The nanobody followed here covers a largely helical patch on a four helix bundle protein from an unclassified Planctomycetota bacterium. The patch brings together the target's N-terminal stretch, a loop and the start of a helix from the middle of the chain, and the C-terminal helix. It offers leucine, phenylalanine and proline side chains alongside polar and charged ones.

Target sequence: MSGTSYRDLEVWQSSMDLAVECYNLTKEIPQGENDALAGQLQRTAASIPATIAKGQAMQNPKEFFNHLSIANGSVAELETYLQIAERLDYIDSDHIKQLKQKAETIAASISRLQKPFADKIQQ

Starting nanobody: EVQLVESGGGLVQAGGSLRLSCVASGITSSFYYAAWYRQPPGNERDWVATILGGSTYYADSVKGRFTVSRDNAKNTLYLQMNSLEPEDTATYYCWDADKNIWGQGTLVTVSS

Structure prediction before any mutation:
């Protein structure tokens, strides 16, 4: 048994919460006019915890580092879509501000988790 | 609120062994992703060992001599240090990477 569960990582738990909040947020986007934006928000938000989980499940430090980099890229992509929704006035600015702040915290946590793998952990 | 407290440091002769402990207080830490670092006198903090889930990883300088482990029932992270060398002299820190919490350190001195 691997004994490694990505479910124990706080960054996975927080990114799961962010993804659910983003799904709920897309209910505020006008139906039929911007289904692509809502879909992009949902897919990108879900990809963050999914990528973290995939990287950890591979049980390889280099793969975990690489997947954390990909997840961090998805955080930046998500922040971009949130800002687009805000500039289009589809979603309340205070609600967007809260989600962007959570995304920034997740990005910082991802970068912190990469620290032992960057130059010092050898497989 | 959450604190990590290292213990078990001290003076030991070369070739000896020491076990460091790191206990989380305030809240429970799983030590799912945790590490030991050390800071030799007058030098930067260096990575020693990492535990991530069920896997462990070691710096080349300590591989085969040091073992990181945890006991979730006691909320404790361990570093077993064997075959100690004077170059292992340092203040040792535990780090809970997931919660980003550092301990205050425990000094290990290895005499010739």
């Amino acid at each position: 048994m691997s004994g490694t569960s990505y479910r124990d990582l706080e960054v996975w738990q927080s990114s799961m919460d962010l993804a659910v909040e983003c799904y709920n947020l897309t209910k505020e986007i006008p139906q039929g006019e911007n289904d692509a934006l809502a879909g992009q928000l949902q897919r990108t938000a879900a990809s963050i915890p999914a990528t973290i989980a995939k990287g950890q499940a591979m049980q390889n430090p280099k793969e975990f580092f690489n997947h954390l980099s990909i997840a961090n890229g998805s955080v930046a992509e998500l922040e971009t879509y949130l800002q687009i929704a805000e500039r289009l006035d589809y979603i309340d600015s205070d609600h967007i501000k809260q989600l962007k702040q959570k995304a920034e915290t997740i990005a910082a946590s991802i970068s912190r988790l990469q620290k032992p793998f960057a130059d010092k952990i050898q497989q | 609120e959450v604190q990590l407290v290292e213990s078990g440091g001290g003076l030991v002769q070369a070739g000896g062994s020491l076990r460091l402990s790191c206990v989380a207080s305030g809240i429970t830490s799983s030590f799912y992703y945790a590490a030991w670092y050390r800071q030799p006198p007058g030098n930067e903090r260096d990575w020693v060992a990492t535990i991530l889930g069920g896997s462990t990883y070691y710096a080349d300088s300590v591989k085969g001599r040091f073992t990181v482990s945890r006991d979730n029932a006691k909320n404790t992270l361990y570093l077993q240090m064997n075959s100690l060398e004077p170059e292992d002299t340092a203040t040792y820190y535990c780090w809970d990477a997931d919660k980003n919490i550092w301990g205050q350190g425990t000094l290990v001195t290895v005499s010739s």

All structures and outcomes here come from computation, not from laboratory measurement. Residues are numbered sequentially along each chain, without an antibody numbering scheme. Each mutant is built on, and compared with, the best design so far, called the baseline.

## L52->Q

L52, in the binder's CDR2 loop, rests against the target's Q56, F64 and F117. With L52->Q, predicted binding is much weaker, and the starting design remains the baseline. The mutant cannot be placed reliably on the target, so there are no new contacts to read. A polar amide is probably a poor partner for the phenylalanine rings.

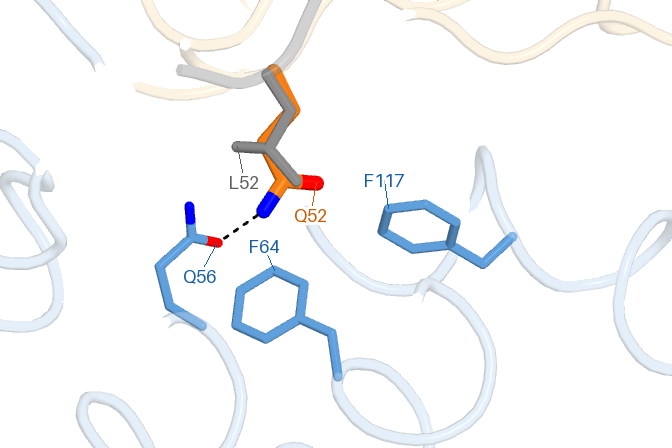
L52->Q is shown with the old side chain in gray, the new one in orange, and target residues Q56, F64 and F117 in blue. The close-ups each come from a single predicted structure, whose polar contacts are dashed; the text goes by what most predictions agree on, which may be fewer bonds.

## L52->K

L52->K puts a lysine in place of the same leucine, next to target Q56, F64 and F117. The modelled interaction gets far weaker, again with no dependable binding arrangement. Lysine has a long hydrocarbon stem, but burying its charged tip in an oily site is likely to be costly.

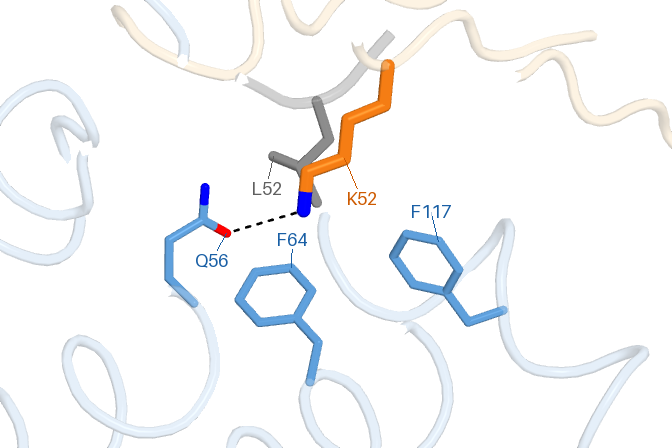
L52->K is shown beside target residues Q56, F64 and F117.

## W95->F

In CDR3, W95 lies against the target's R112 and P116, and W95->F gives it a smaller aromatic ring. Predicted binding is far weaker, so tryptophan stays. No trustworthy complex emerges, but a reasonable guess is that phenylalanine cannot cover this stretch of helix as the broad indole does.

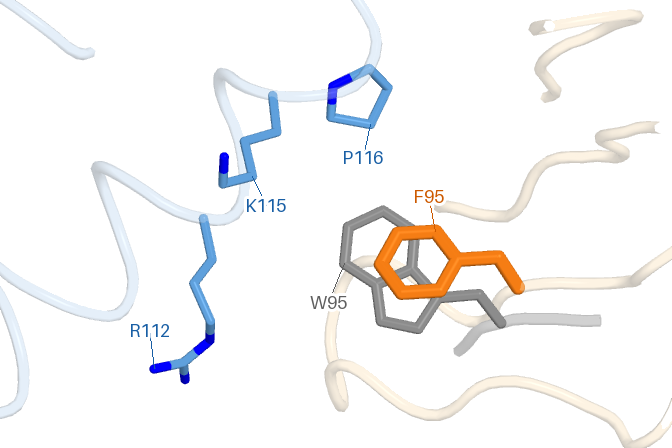
W95->F appears with target residues R112, K115 and P116.

## D98->N

D98 in CDR3 touches target L9 and E10 and hydrogen bonds to the E10 backbone, while its own backbone bonds to target R112. Its charge sits near the like charge of E10. After D98->N, the modelled interaction gets stronger, and this mutant becomes the baseline.

N98 still touches L9 and E10, and it hydrogen bonds to the target backbone at both D8 and E10. The likely benefit is that asparagine keeps the shape of aspartate, removes the repulsion and adds a hydrogen bond donor.

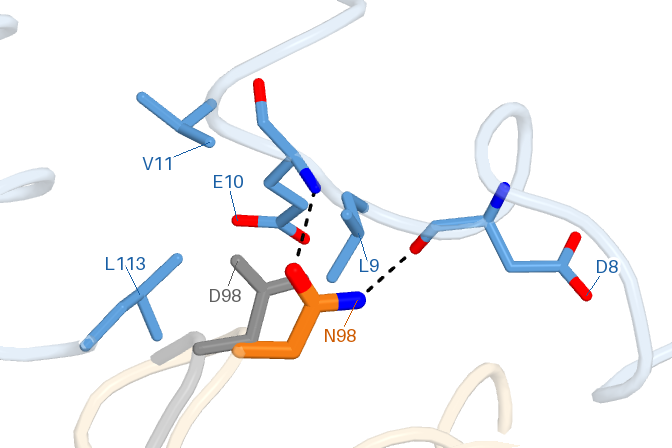
D98->N is shown among target residues D8, L9, E10, V11 and L113.

## Y33->T

Y33 in CDR1 nestles among the target's L9, L113, P116 and F117 and hydrogen bonds to the L113 backbone. Y33->T makes predicted binding much weaker and is dropped. The mutant's position on the target is uncertain. Threonine has a hydroxyl too, but it is probably too short to reach that backbone or fill the ring's space.

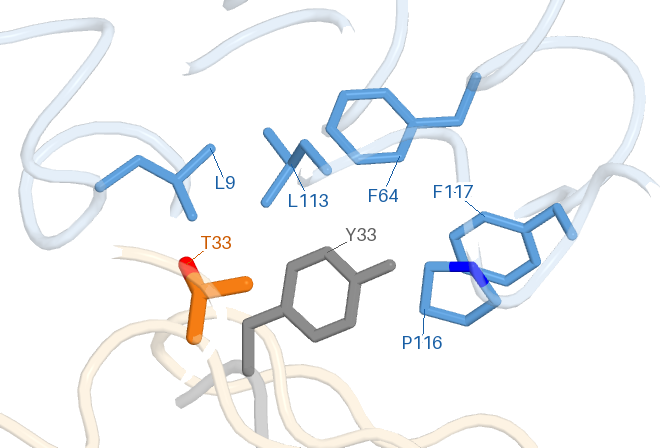
Y33->T is shown with target residues L9, F64, L113, P116 and F117.

## Y32->P

The neighbouring binder residue, Y32, contacts target T4, S5, D8, L9 and Q56, with a hydrogen bond to Q56. With Y32->P, predicted binding is stronger, and proline joins the baseline.

P32 touches only the target's D8, so the contacts do not explain the gain. Proline restricts the backbone and might hold CDR1 in a useful shape, though that is speculation.

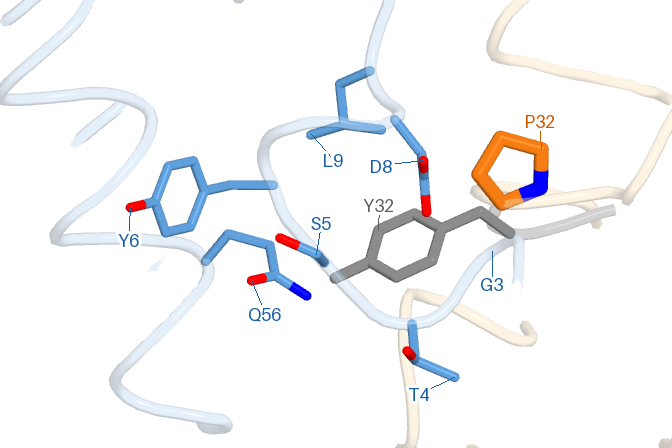
Y32->P is shown near target residues T4, S5, D8, L9 and Q56.

## L52->V

L52->V puts a shorter hydrophobic side chain where leucine meets target Q56, F64 and F117. The modelled interaction gets weaker, and leucine is retained. V52 reaches Q56 but neither phenylalanine. The penalty is smaller than for glutamine or lysine, suggesting that both nonpolar character and reach matter here.

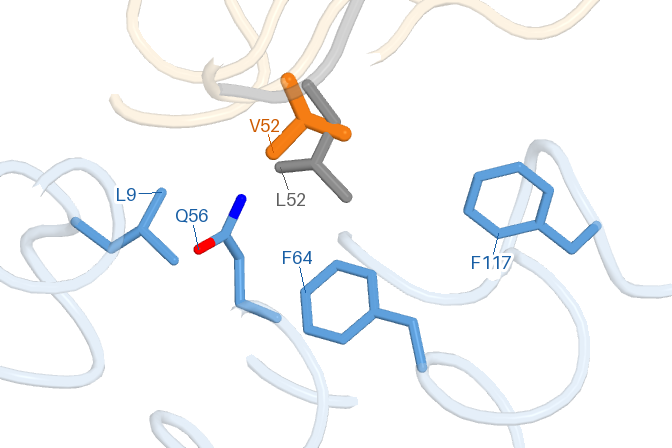
L52->V appears with target residues L9, Q56, F64 and F117.

## Y57->N

Y57 in CDR2 leans on the target's P61 and F117. Y57->N leaves predicted binding about the same, and the baseline stands.

N57 gives up that packing and hydrogen bonds to target K120. Elsewhere, binder P32 picks up target L9, and binder S55 bonds to the backbone of target Q59. These additions may offset the missing ring.

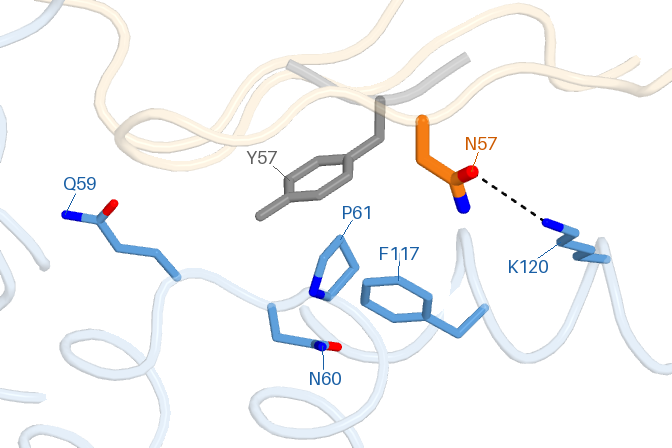
Y57->N is shown with target residues Q59, N60, P61, F117 and K120.

## K99->R

K99 in CDR3 forms a salt bridge with target E10, and K99->R swaps one positive side chain for another. Predicted binding is weaker, so lysine stays. R99 makes the same salt bridge, which leaves the loss unexplained by contacts. The bulkier guanidinium group may simply fit less comfortably.

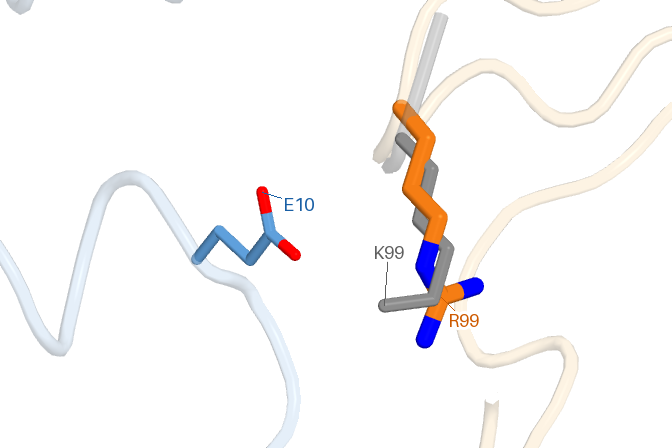
K99->R is shown beside target residue E10.

## Y57->V

Y57->V replaces the tyrosine that meets target P61 and F117 with a small, branched residue. The modelled interaction is essentially unchanged, and the substitution is not kept.

V57 touches P61, F117 and K120 on the target. Binder P32 again gains target L9, while binder S55 contacts target P61 and bonds to the Q59 backbone. With both asparagine and valine tolerated, position 57 seems not to need a ring.

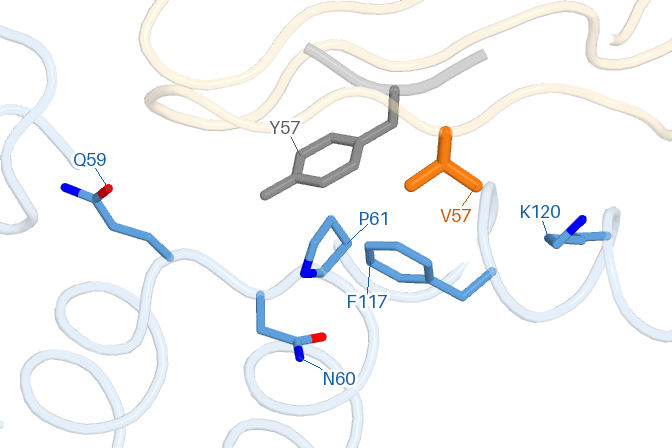
Y57->V is shown with target residues Q59, N60, P61, F117 and K120.

## S55->M

S55 in CDR2 only grazes Q59, in a loop of the target. S55->M makes the modelled interaction stronger and is carried forward. M55 now lies against Q59, probably because its long, flexible side chain spans a gap that serine leaves open. Even a polar residue such as glutamine has methylene groups to pack against.

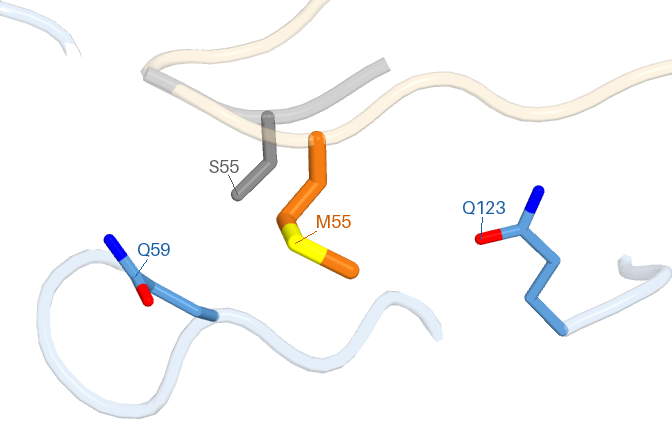
S55->M appears with target residues Q59 and Q123.

## L52->Y

L52->Y brings an aromatic ring to the leucine's site by target Q56, F64 and F117. Predicted binding is weaker, and the baseline keeps leucine. Y52 holds on to Q56 and F64 but loses F117. A flat, hydroxyl-tipped ring apparently matches this site less well than a branched aliphatic chain.

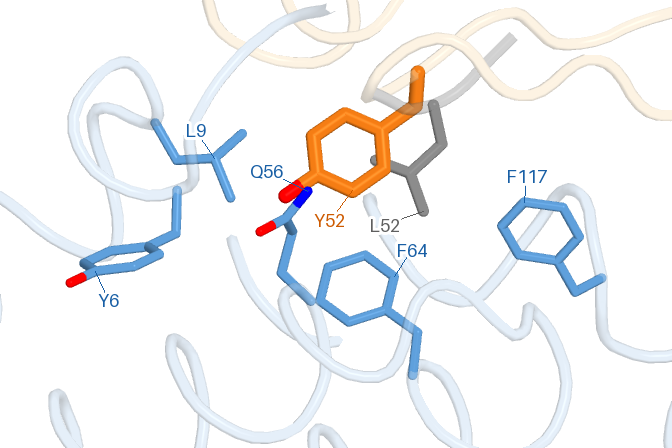
L52->Y is shown among target residues Y6, L9, Q56, F64 and F117.

## G54->H

G54 in CDR2 has no consistent contact with the target. After G54->H, predicted binding is much as before, and glycine remains.

H54 touches target T4, binder M55 gains target N60, and binder N72 hydrogen bonds to the backbone of target S2. Contacts with a chain end or loop may be worth little if those segments are mobile.

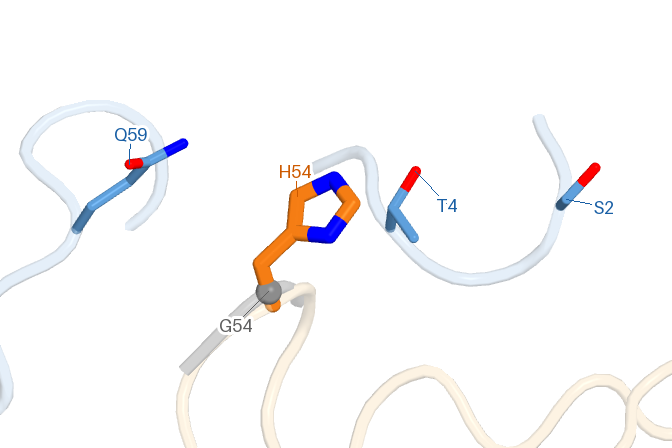
G54->H is shown near target residues S2, T4 and Q59.

## Y33->G

In the current baseline, Y33 contacts target F64, L113, P116 and F117 and bonds to the L113 backbone. Y33->G removes the side chain altogether. The modelled interaction gets much weaker, and the mutant is discarded.

G33 makes no lasting contact, and a new salt bridge from binder D60 to target K120 does not compensate. Together with the threonine result, this points to the tyrosine as an anchor.

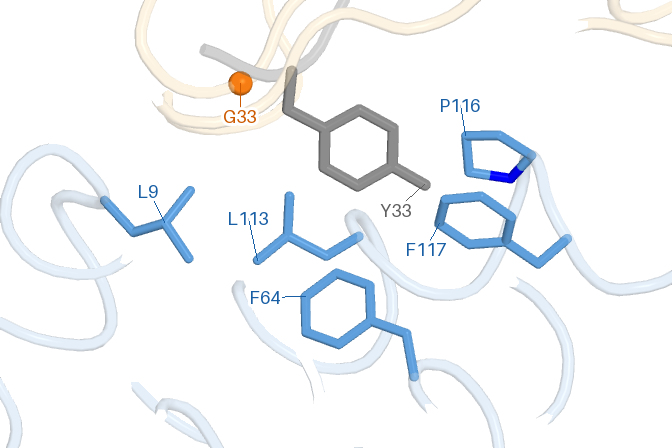
Y33->G is shown with target residues L9, F64, L113, P116 and F117.

## Y58->F

Y58 in CDR2 does not regularly meet the target, and Y58->F removes its hydroxyl. There is no real change in predicted binding, so the baseline holds. F58 merely brushes target K120, which suggests that the position is too peripheral for the hydroxyl to matter.

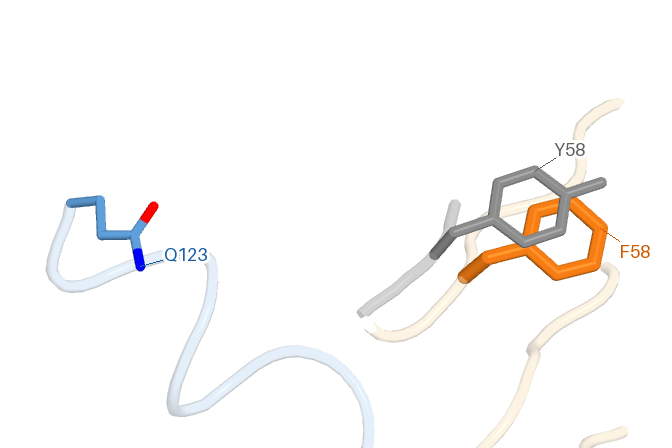
Y58->F is shown with target residue Q123.

## T56->S + Y58->H + K99->S

Binder T56 and Y58 in CDR2 lack stable target contacts, while K99 in CDR3 pairs with target E10. With T56->S + Y58->H + K99->S, predicted binding is weaker, and none of the substitutions is kept.

S56 and S99 make no persistent contact, and H58 only skims target K120. Binder Y33 also loses target F64 and F117, and binder W95 loses target P116. The missing salt bridge is a plausible cause, but its effect cannot be separated from the other changes.

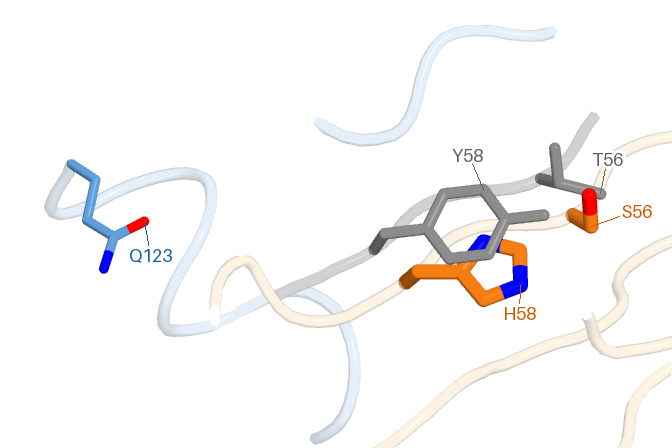
Y58->H and T56->S are shown with target residue Q123.

## G53->R

G53 in CDR2 makes only glancing contact with target Q56. G53->R leaves the modelled interaction far weaker, so glycine stays.

R53 reaches the target's S2 and S5 and hydrogen bonds to the S2 backbone, none of which accounts for the loss. A large side chain may crowd the binder's neighbouring L52, or the loop may need backbone angles that suit glycine.

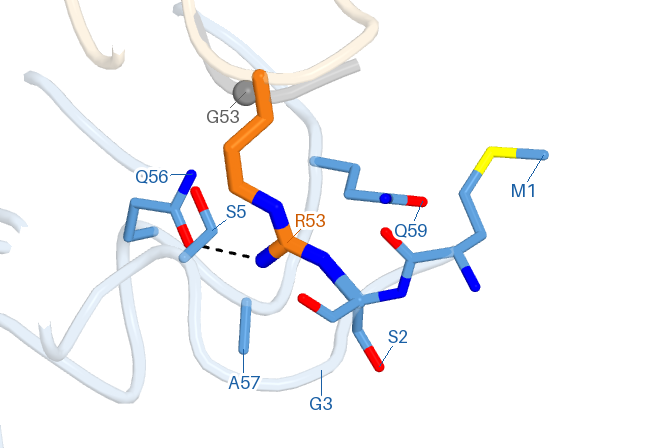
G53->R is shown among target residues including S2, S5, Q56 and Q59.

## S29->Y + P32->Y + Y57->S

In CDR1, S29 has no settled target contact and P32 touches target D8, while Y57 in CDR2 meets target P61 and F117. S29->Y + P32->Y + Y57->S changes them together, restoring the original tyrosine at 32. Predicted binding is stronger, and the whole set enters the baseline.

Y32 spreads over target G3, T4, S5, D8, L9 and Q56 and regains its hydrogen bond to Q56. Y29 finds no regular partner, and S57 just grazes target K120. In the binder's framework, Y37 now touches target D119, and the W47 backbone bonds to target Q123. Binder M55 gains target N60, while binder Y33 loses target F117.

No single substitution can take the credit. Since proline earlier outperformed tyrosine at 32, the preference there may depend on the surrounding residues.

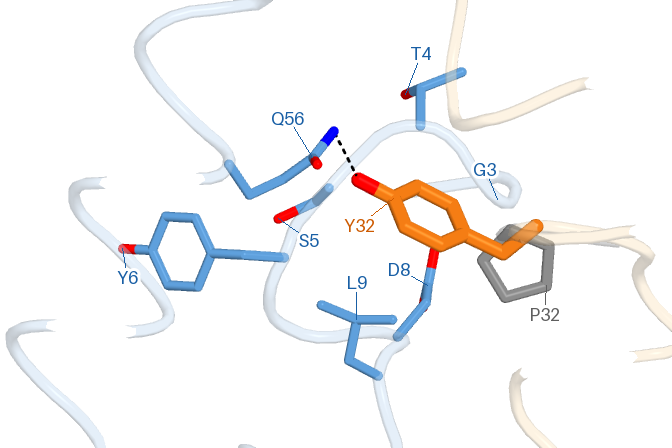
P32->Y is shown near target residues G3, T4, S5, D8, L9 and Q56.

## A97->V

A97 in CDR3 hydrogen bonds through its backbone to target R112, and A97->V enlarges its side chain. The modelled interaction gets stronger, making this mutant the baseline.

V97 keeps the bond and adds packing against the target's R112, L113 and P116, probably by filling spare room along the helix. That appears to outweigh the contacts lost between binder Y32 and target G3 and Q56, and between binder Y37 and target K115.

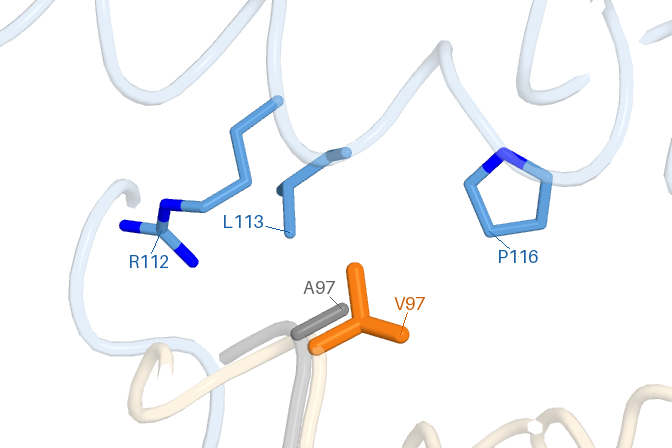
A97->V is shown beside target residues R112, L113 and P116.

## The final design and what the target favors

The A97->V mutant is the best design overall, differing from the start by S29->Y + S55->M + Y57->S + A97->V + D98->N. Its predicted binding is much stronger than that of the starting nanobody, and its interface is modelled with confidence.

Final sequence: EVQLVESGGGLVQAGGSLRLSCVASGITYSFYYAAWYRQPPGNERDWVATILGGMTSYADSVKGRFTVSRDNAKNTLYLQMNSLEPEDTATYYCWDVNKNIWGQGTLVTVSS

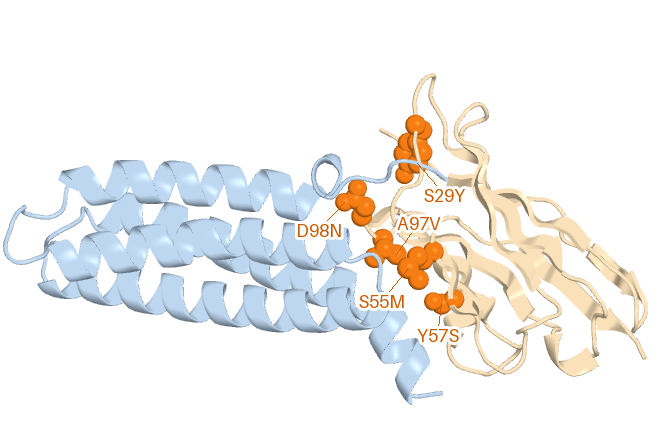
The whole final complex is shown with the target in pale blue, the binder in pale orange, and the side chains that differ from the start as orange spheres.

The predictions favor a closely fitted, mostly hydrophobic core over the target's F64 and C-terminal helix. On the binder, that means tyrosine at 33 for packing and a hydrogen bond to the target backbone, leucine at 52 against F64, tryptophan at 95 along the helix, and valine at 97 beside it. Framework residues Y37 and W47 extend the footprint toward target D119, K120 and Q123, and binder N100 touches target R112, though none of these is varied here.

Near the target's E10, the favored pairing is a neutral asparagine at binder position 98, bonding to the target backbone, and a lysine at 99 for the salt bridge. Methionine at binder position 55 suits the target's Q59 to P61 stretch. Binder positions 54, 57 and 58 tolerate the single substitutions tried, and both proline and tyrosine at 32 appear in improved designs.

The predictions argue against shrinking the binder's Y33 or W95, replacing L52 with a polar, charged, shorter or aromatic residue, and putting arginine at 53 or 99. They also disfavor an acid at binder position 98, where it would face the negative charge of the target's E10.